Engineer: How does a nanobody grip a surface that mixes greasy side chains, charged groups and strand backbone, all needing different partners? The target is an MPN domain-containing protein from Sphingomonas.

Target sequence: MIRTRQDALALFAGLDRDGGEAMGIAYLGSERMLLGLRHVAGHSDSVTVPVARIARDAILLGAGAVLIAHNHPDGDTRPSAADLALTRRLAQGLAALDVMLLDHLILGGGEVLSLREQGML

Starting nanobody: DVQLVESGGGLVQPGGSLRLSCAASGFTLGDYWSGWFRQAPGKEREFIGWIGARSSRTFYAVSEKGRFTISRDNSKNTLYLQMNSLRPEDTAVYYCAALIRRGHLYLKYWGQGTLVTVSS

Folding the sequences together gives this model.
């Protein structure tokens, strides 16, 4: 059951192993059981995971909730405007399908920022 | 090539203990999330718990109440489920699973299962 910052870090352990920006998506079922994970590399200036793909994954896996994270290789955990826009679009799209976006975590330099804890979700 | 094989099931009396093993081949078990599920006759497959990739952190179903413990031995590429204080209601086929990468998505792969029967 994913409840704490340390739980979330365990979900996304190894996200930064490729040395660049990457995004992880965890699909969660009842009692926040992990149903699947998606890792996408190259998030900074390359292809981002479309909201539609995350929604499709969630439905196909039977997920009632989704948790996302990405790393900032420079260690700065502050969200960009693009991070906030993606988060808003994803939360709205998933909510239409009765799927909750639990949080968006930004990882950097061994630190974690939770958009939900910051009131930005 | 990816294979998960459970063992250690059998007949045990109520109140007893049993340790299940899940031997993995074709991949490094510790690089992926792995865990245990069970399916009692006539019921849907029920989540027991996970152990995290590259981590010793475990996550259990709320219903589990602390009788079961998941561990992994990376040197043996093997996942374990220690079950204590067994009850007749724990009678089920027990499956191990791992989230294994297919492209950018990690999906559950299942073992064949091992039967645990708890009966006097």
């Amino acid at each position: 059951m994913i409840r704490t910052r340390q739980d979330a870090l365990a979900l996304f352990a190894g996200l930064d192993r490729d040395g660049g920006e990457a995004m992880g998506i965890a699909y969660l079922g009842s009692e926040r059981m992990l149903l699947g994970l998606r890792h996408v590399a190259g998030h900074s200036d390359s292809v981002t995971v479309p909201v539609a793909r995350i929604a499709r994954d969630a439905i196909l896996l039977g997920a009632g909730a989704v948790l996302i994270a990405h790393n900032h290789p420079d260690g700065d955990t502050r969200p960009s405007a693009a991070d906030l826009a993606l988060t808003r679009r994803l939360a709205q799209g998933l909510a239409a399908l009765d799927v909750m976006l639990l949080d968006h975590l930004i990882l950097g330099g061994g630190e974690v920022l939770s958009l939900r804890e910051q009131g930005m979700l | 090539d990816v294979q998960l094989v459970e063992s250690g099931g059998g007949l045990v009396q109520p109140g007893g203990s049993l340790r299940l093993s899940c031997a993995a081949s074709g991949f490094t078990l510790g690089d992926y999330w792995s865990g245990w599920f069970r399916q009692a006759p006539g019921k849907e497959r029920e989540f027991i718990g996970w152990i995290g990739a590259r981590s010793s952190r475990t996550f259990y179903a709320v219903s589990e109440k602390g009788r079961f413990t998941i561990s992994r031995d990376n040197s043996k590429n093997t996942l374990y489920l220690q079950m204590n204080s067994l009850r007749p209601e724990d009678t089920a086929v027990y499956y191990c699973a791992a989230l294994i990468r297919r492209g950018h998505l990690y999906l559950k792969y299942w073992g064949q299962g091992t039967l645990v029967t708890v009966s006097s």

Analyst: Every structure and binding effect here is computed, not measured. Numbering runs sequentially along each chain rather than by an antibody scheme, and substitutions are always in the binder.

Engineer: Would Leu99His, in CDR3, hurt the binder's grip?

Analyst: Yes, it is predicted to weaken binding. Leu99 rests against target Leu34 and Gly36, while the variant has no reliable pose. A polar ring probably suits that nonpolar spot poorly.

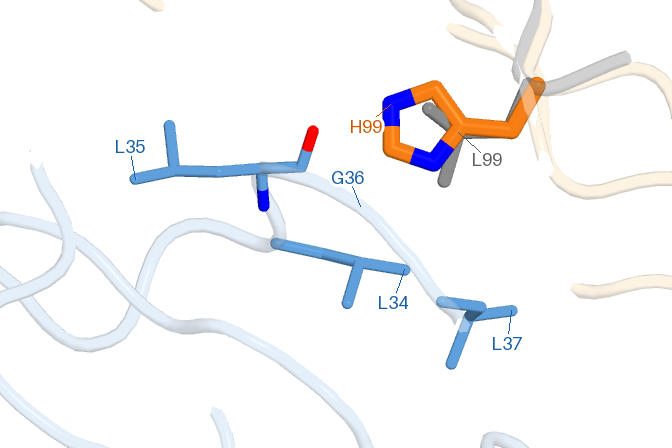
Leu99His laid onto the earlier pose near target Leu34 and Gly36, with the old side chain gray, the new one orange and target residues blue. Each close-up shows one of several predicted models, with close polar atoms joined by dashes; the discussion ignores those that don't recur across predictions.

Engineer: Is Leu99Met likely to be harmful?

Analyst: Yes, the prediction is weaker binding, with no dependable placement. Methionine is also hydrophobic, so the fit against target Leu34 and Gly36 may depend on shape too.

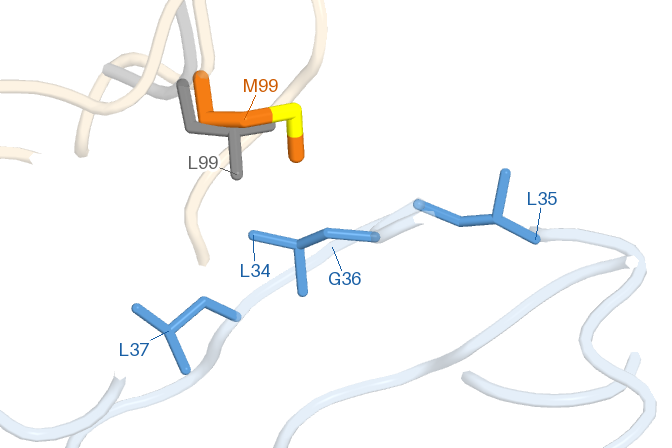
Leu99Met beside target Leu34 through Leu37.

Engineer: Should Leu105Asp, in CDR3, go into affinity maturation?

Analyst: No; it seems to undermine modelled binding. Leu105 lies against target Arg38. Aspartate offers an opposite charge, but no trustworthy pose supports a pairing, and lost nonpolar contact may be the cost.

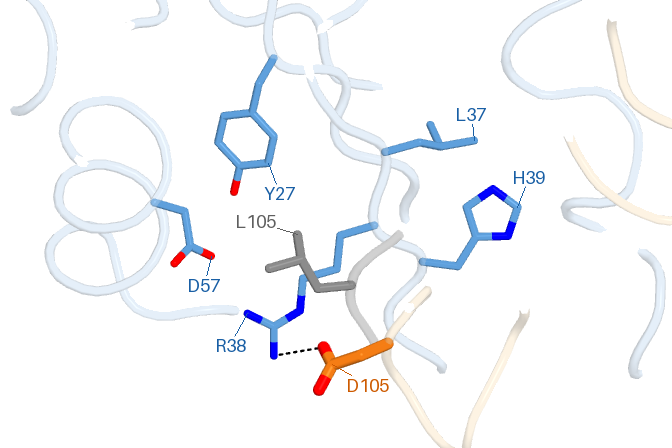
Leu105Asp with target Tyr27, Arg38 and Asp57.

Engineer: True or false: Phe59Leu, in CDR2, would boost affinity.

Analyst: False; predicted affinity goes down. Phe59 spans target Ile2, Asp7 and Ala10. Leucine's position is uncertain, but it probably covers less of that patch.

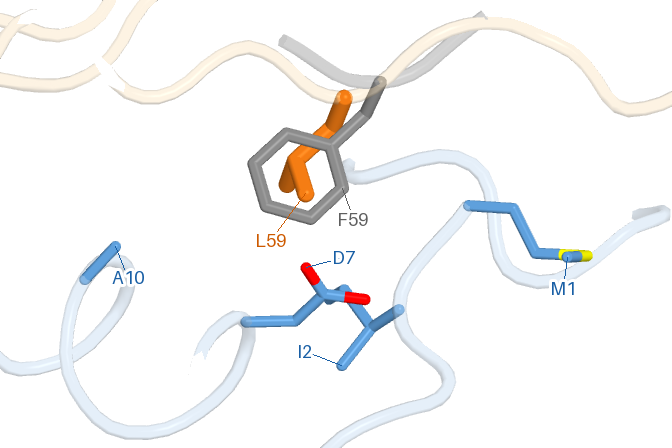
Phe59Leu with target Ile2, Asp7 and Ala10.

Engineer: Would Arg57Met, also in CDR2, loosen the grip?

Analyst: Yes, weaker binding is expected. Arg57 hydrogen-bonds to target Gln6, touches target Ala10 and forms a salt bridge with target Asp7. The variant's pose is unresolved, but neutral methionine cannot keep that bridge, a plausible cause.

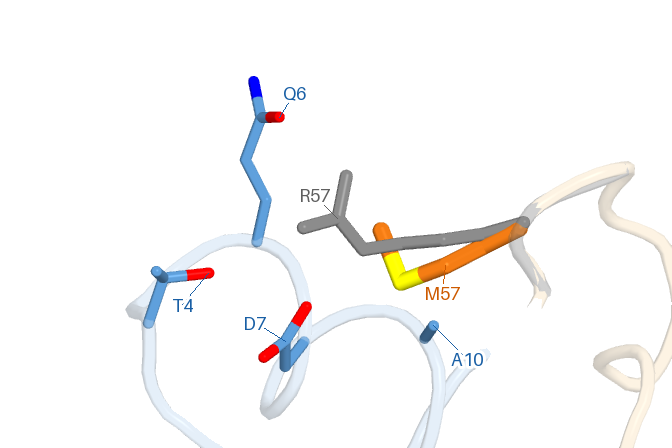
Arg57Met laid onto the earlier pose near target Gln6, Asp7 and Ala10.

Engineer: Is Leu99Thr likely to harm binding?

Analyst: Yes, it is computed to be harmful, and no clear pose emerges. Shorter and more polar, threonine presumably cannot reproduce leucine's fit against target Leu34 and Gly36.

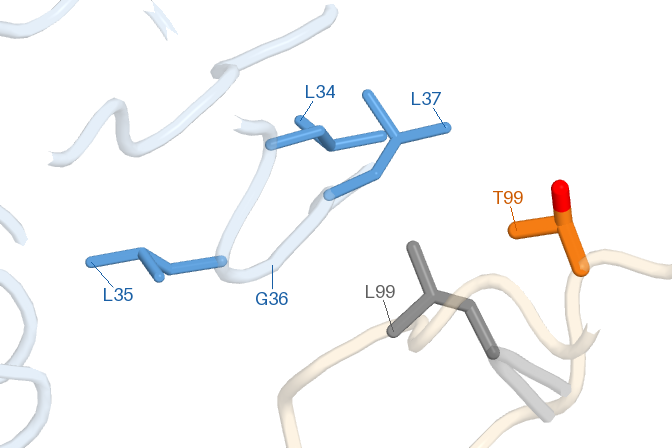
Leu99Thr beside target Leu34 through Leu37.

Engineer: Should Trp33His, in CDR1, be carried forward?

Analyst: No; predicted binding suffers. Trp33 presses against target Leu11 and Leu34. Histidine cannot be placed reliably, but its smaller, more polar ring likely buries those leucines less well.

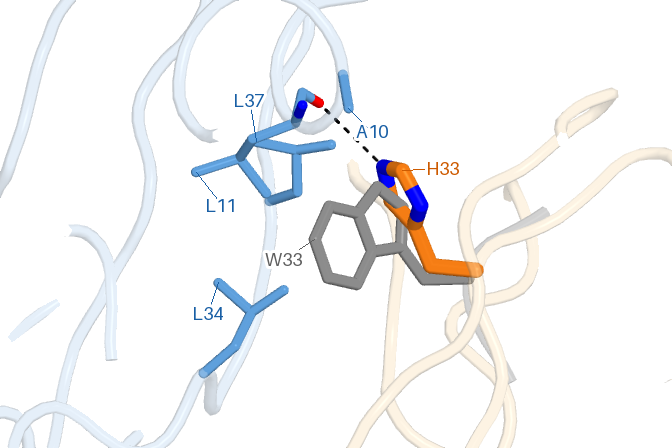
Trp33His with target Ala10, Leu11 and Leu34.

Engineer: True or false: Ala53Gly in CDR2 plus Arg101Lys in CDR3 would raise affinity.

Analyst: False; computed affinity falls. Ala53 only grazes target Ala10 and Ala13, as Arg101 does target His39. Without a credible variant pose, these faint contacts neither explain the loss nor single out a substitution.

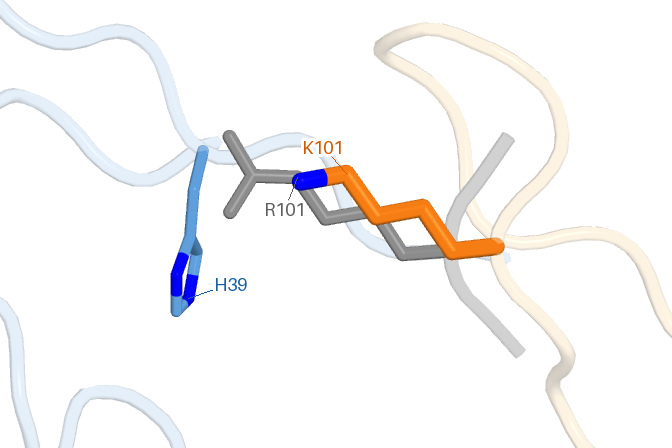
Arg101Lys beside target His39.

Engineer: Would His104Asn, in CDR3, hurt the grip?

Analyst: Yes, modelled binding weakens. His104 pairs backbone to backbone with target His39, and its side chain also hydrogen-bonds to that backbone. Asparagine may lose the side-chain bond, though its pose is uncertain. The starting design remains the running best.

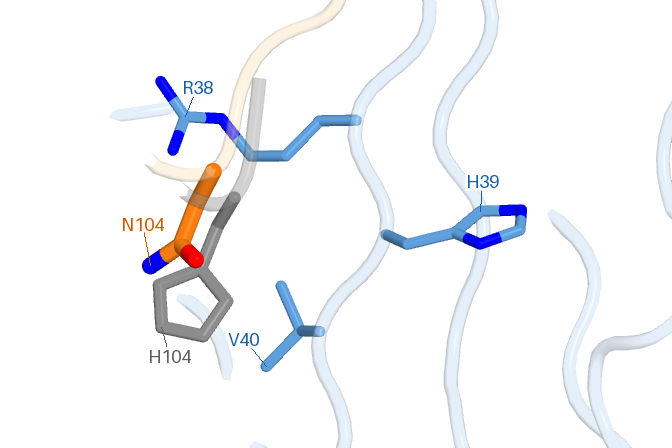
His104Asn with target Arg38, His39 and Val40.

Engineer: Is His104Asp likely to be harmful?

Analyst: No, it is predicted to be strongly beneficial, and becomes the running best. Aspartate gives up histidine's side-chain bond but keeps the backbone pairing with target His39, nestles against target Arg38 and Val40, and forms a salt bridge with that arginine. These added contacts plausibly explain the gain.

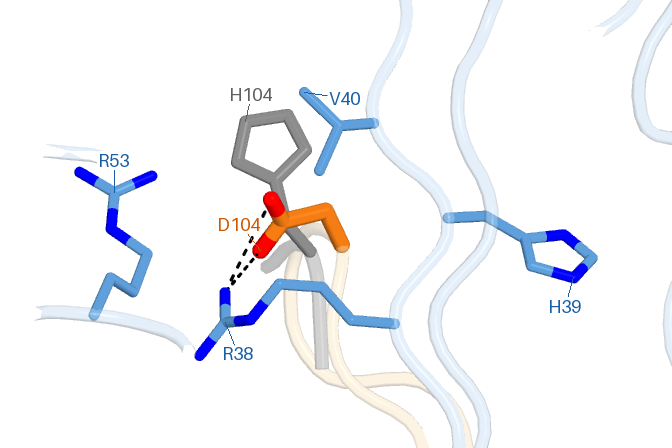
His104Asp with target Arg38, His39, Val40 and Arg53.

Engineer: Should Leu99Ile be added to that design?

Analyst: No; it seems to undermine computed binding severely. In the running best, Leu99 leans on target Leu34, while the isomer yields no convincing pose. Branching nearer the backbone may spoil the fit. With histidine, methionine and threonine also losing, leucine's particular shape appears to matter.

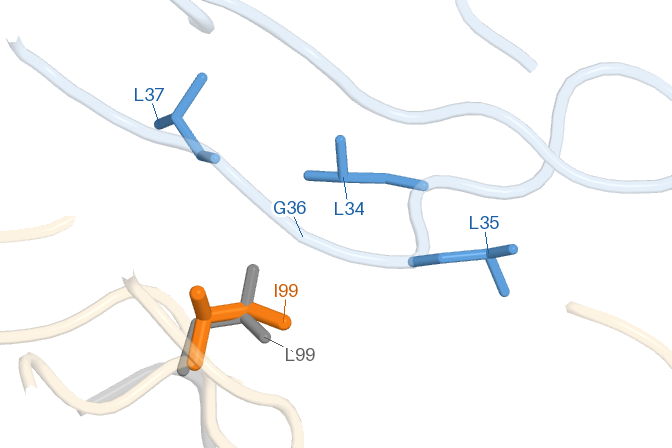
Leu99Ile beside target Leu34 through Leu37.

Engineer: True or false: Trp33Val with Arg57Tyr would boost affinity.

Analyst: False; predicted affinity drops sharply, leaving the pose in doubt. Trp33 covers target Ala10, Leu11 and Leu34, while Arg57 touches target Gln6 and pairs with target Asp7. Valine removes bulk and tyrosine removes charge, but this round cannot apportion the loss.

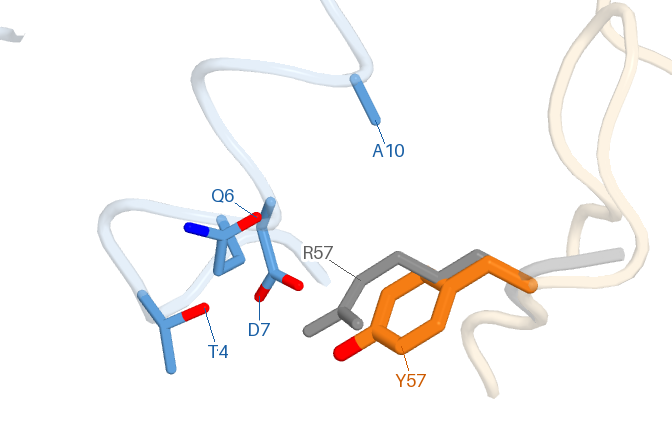
Arg57Tyr laid onto the earlier pose near target Gln6 and Asp7.

Engineer: Would Arg101Leu with Asp104Asn weaken the hold?

Analyst: Yes, far weaker binding is expected, with no settled pose. In the running best, Arg101 hydrogen-bonds to the backbone of target His39, which leucine's side chain cannot do. Asparagine lacks the charge for Asp104's salt bridge to target Arg38. Either change could contribute.

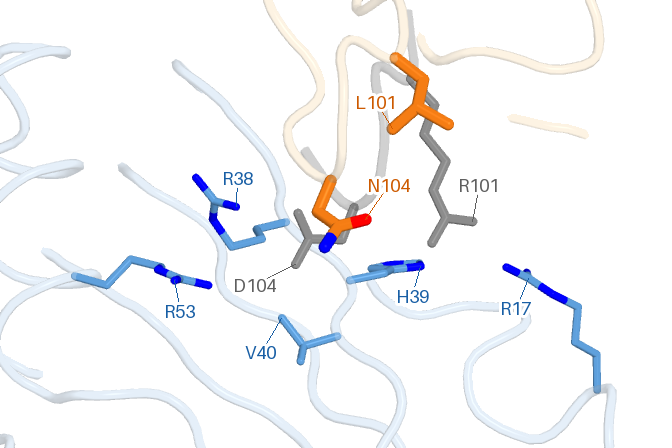
Asp104Asn and Arg101Leu with target Arg17, Arg38, His39 and Val40.

Engineer: Are Tyr106His and Lys108Met, together in CDR3, likely to be harmful?

Analyst: Yes, very harmful by prediction. Tyr106 shares a backbone hydrogen bond with target Leu37 and lies against it and target His39, whereas Lys108 merely brushes target Leu35. Lost tyrosine packing is a possible cause, but the pose is unclear and neither substitution is isolated.

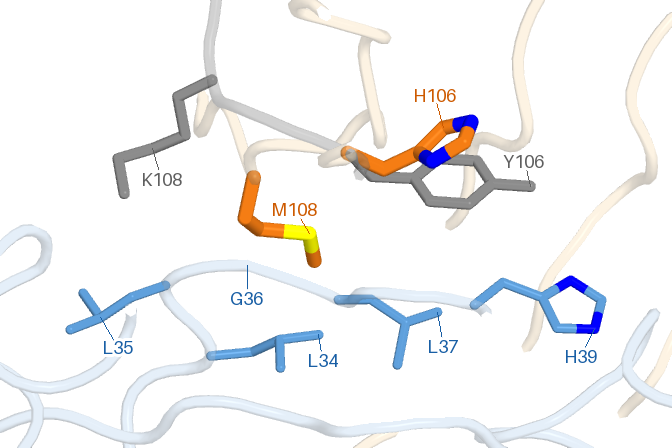
Tyr106His and Lys108Met with target Leu35, Leu37 and His39.

Engineer: Should Phe59Trp with Tyr106Asn go into affinity maturation?

Analyst: No; modelled binding falls steeply, and the variant has no reliable placement. Tryptophan might crowd target Ile2, Asp7 and Ala10, where Phe59 sits, and asparagine has no ring to lay against target Leu37 and His39. Their effects cannot be separated.

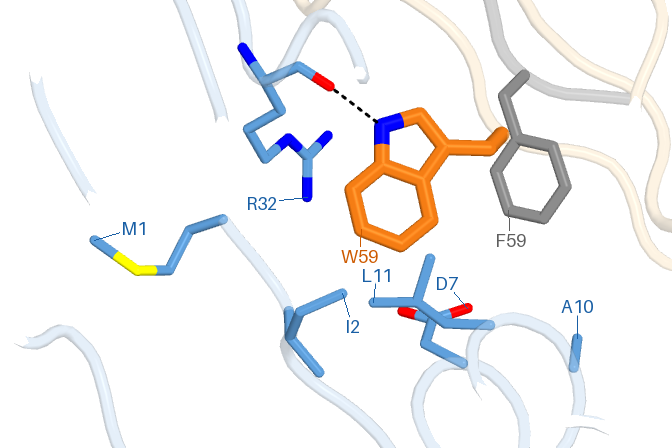
Phe59Trp with target Met1, Ile2, Asp7 and Ala10.

Engineer: True or false: Ser56Asp with Arg57Lys, both in CDR2, would boost affinity.

Analyst: True, predicted affinity goes up, and both join Asp104 in the running best. Lys57 keeps the salt bridge to target Asp7 and rests against that residue instead of target Gln6. Binder position 56 makes no lasting target contact before or after. The contacts do not clearly explain the gain, so credit stays with the pair.

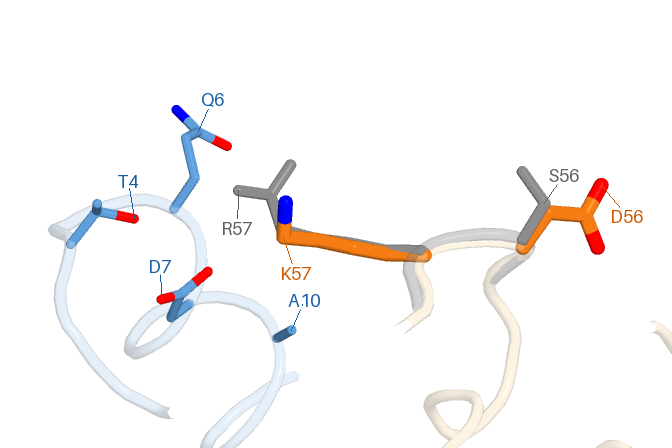
Arg57Lys and Ser56Asp with target Thr4, Gln6, Asp7 and Ala10.

Engineer: Would Asp104Thr hurt the grip?

Analyst: No, it is predicted to improve it, and is carried forward. In the design entering this round, Asp104 touches target Arg38 and Val40 but no longer shows its salt bridge. Threonine hydrogen-bonds to that arginine, keeping the valine contact and the backbone pairing with target His39. Engaging the arginine may therefore matter more than carrying a charge, although why asparagine fares poorly remains unexplained.

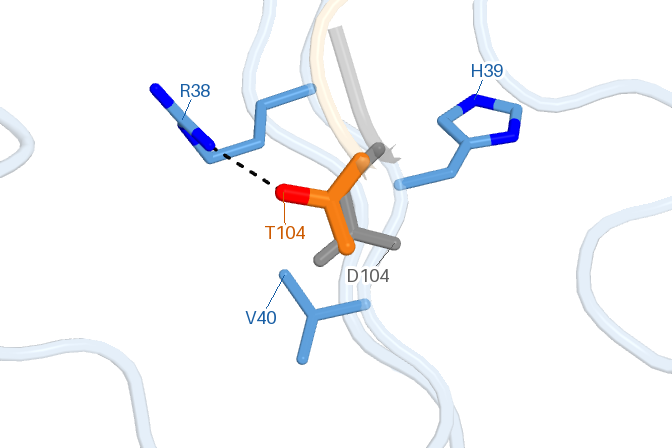
Asp104Thr with target Arg38, His39 and Val40.

Engineer: Which design ranks highest overall?

Analyst: The one carrying Ser56Asp, Arg57Lys and His104Thr relative to the start, with far better predicted binding.

Its sequence: DVQLVESGGGLVQPGGSLRLSCAASGFTLGDYWSGWFRQAPGKEREFIGWIGARSDKTFYAVSEKGRFTISRDNSKNTLYLQMNSLRPEDTAVYYCAALIRRGTLYLKYWGQGTLVTVSS

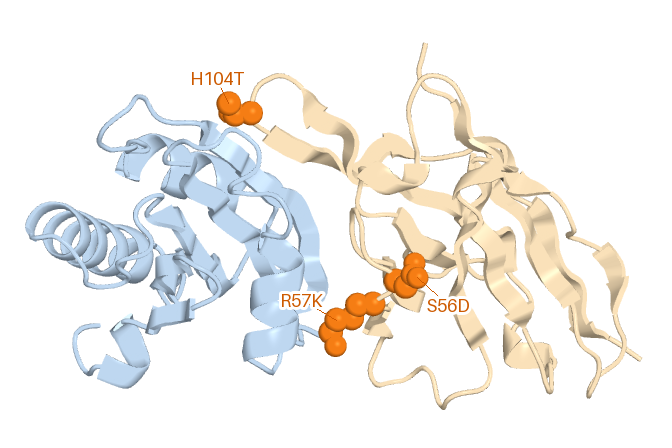
The whole final complex, with the target pale blue, the binder pale orange and side chains that differ from the start as orange spheres.

Engineer: What does this target want from a binder?

Analyst: The predictions favor a CDR3 running along the target's strand, with backbone hydrogen bonds from binder positions 104 and 106 to target His39 and Leu37. Position 104 does best with a compact side chain that engages target Arg38: threonine first, then aspartate. In CDR2 they favor a positive charge at 57 facing target Asp7, best as lysine accompanied by Asp56.

They also favor keeping the binder's nonpolar cover: Trp33 over target Leu11 and Leu34, Phe59 over target Ile2 and Ala10, Leu99 against target Leu34 and Gly36, and Leu105 along target Arg38. Binder Tyr106 looks worth keeping, though it changes only in paired substitutions. Framework Phe37, Phe47 and Val62, and CDR2 Trp50, also touch the target but are untested.

By these predictions, avoid replacing binder Leu99 even with its isomer, shrinking the rings at 33 or 59, neutralizing 57, or placing asparagine at 104 or aspartate at 105.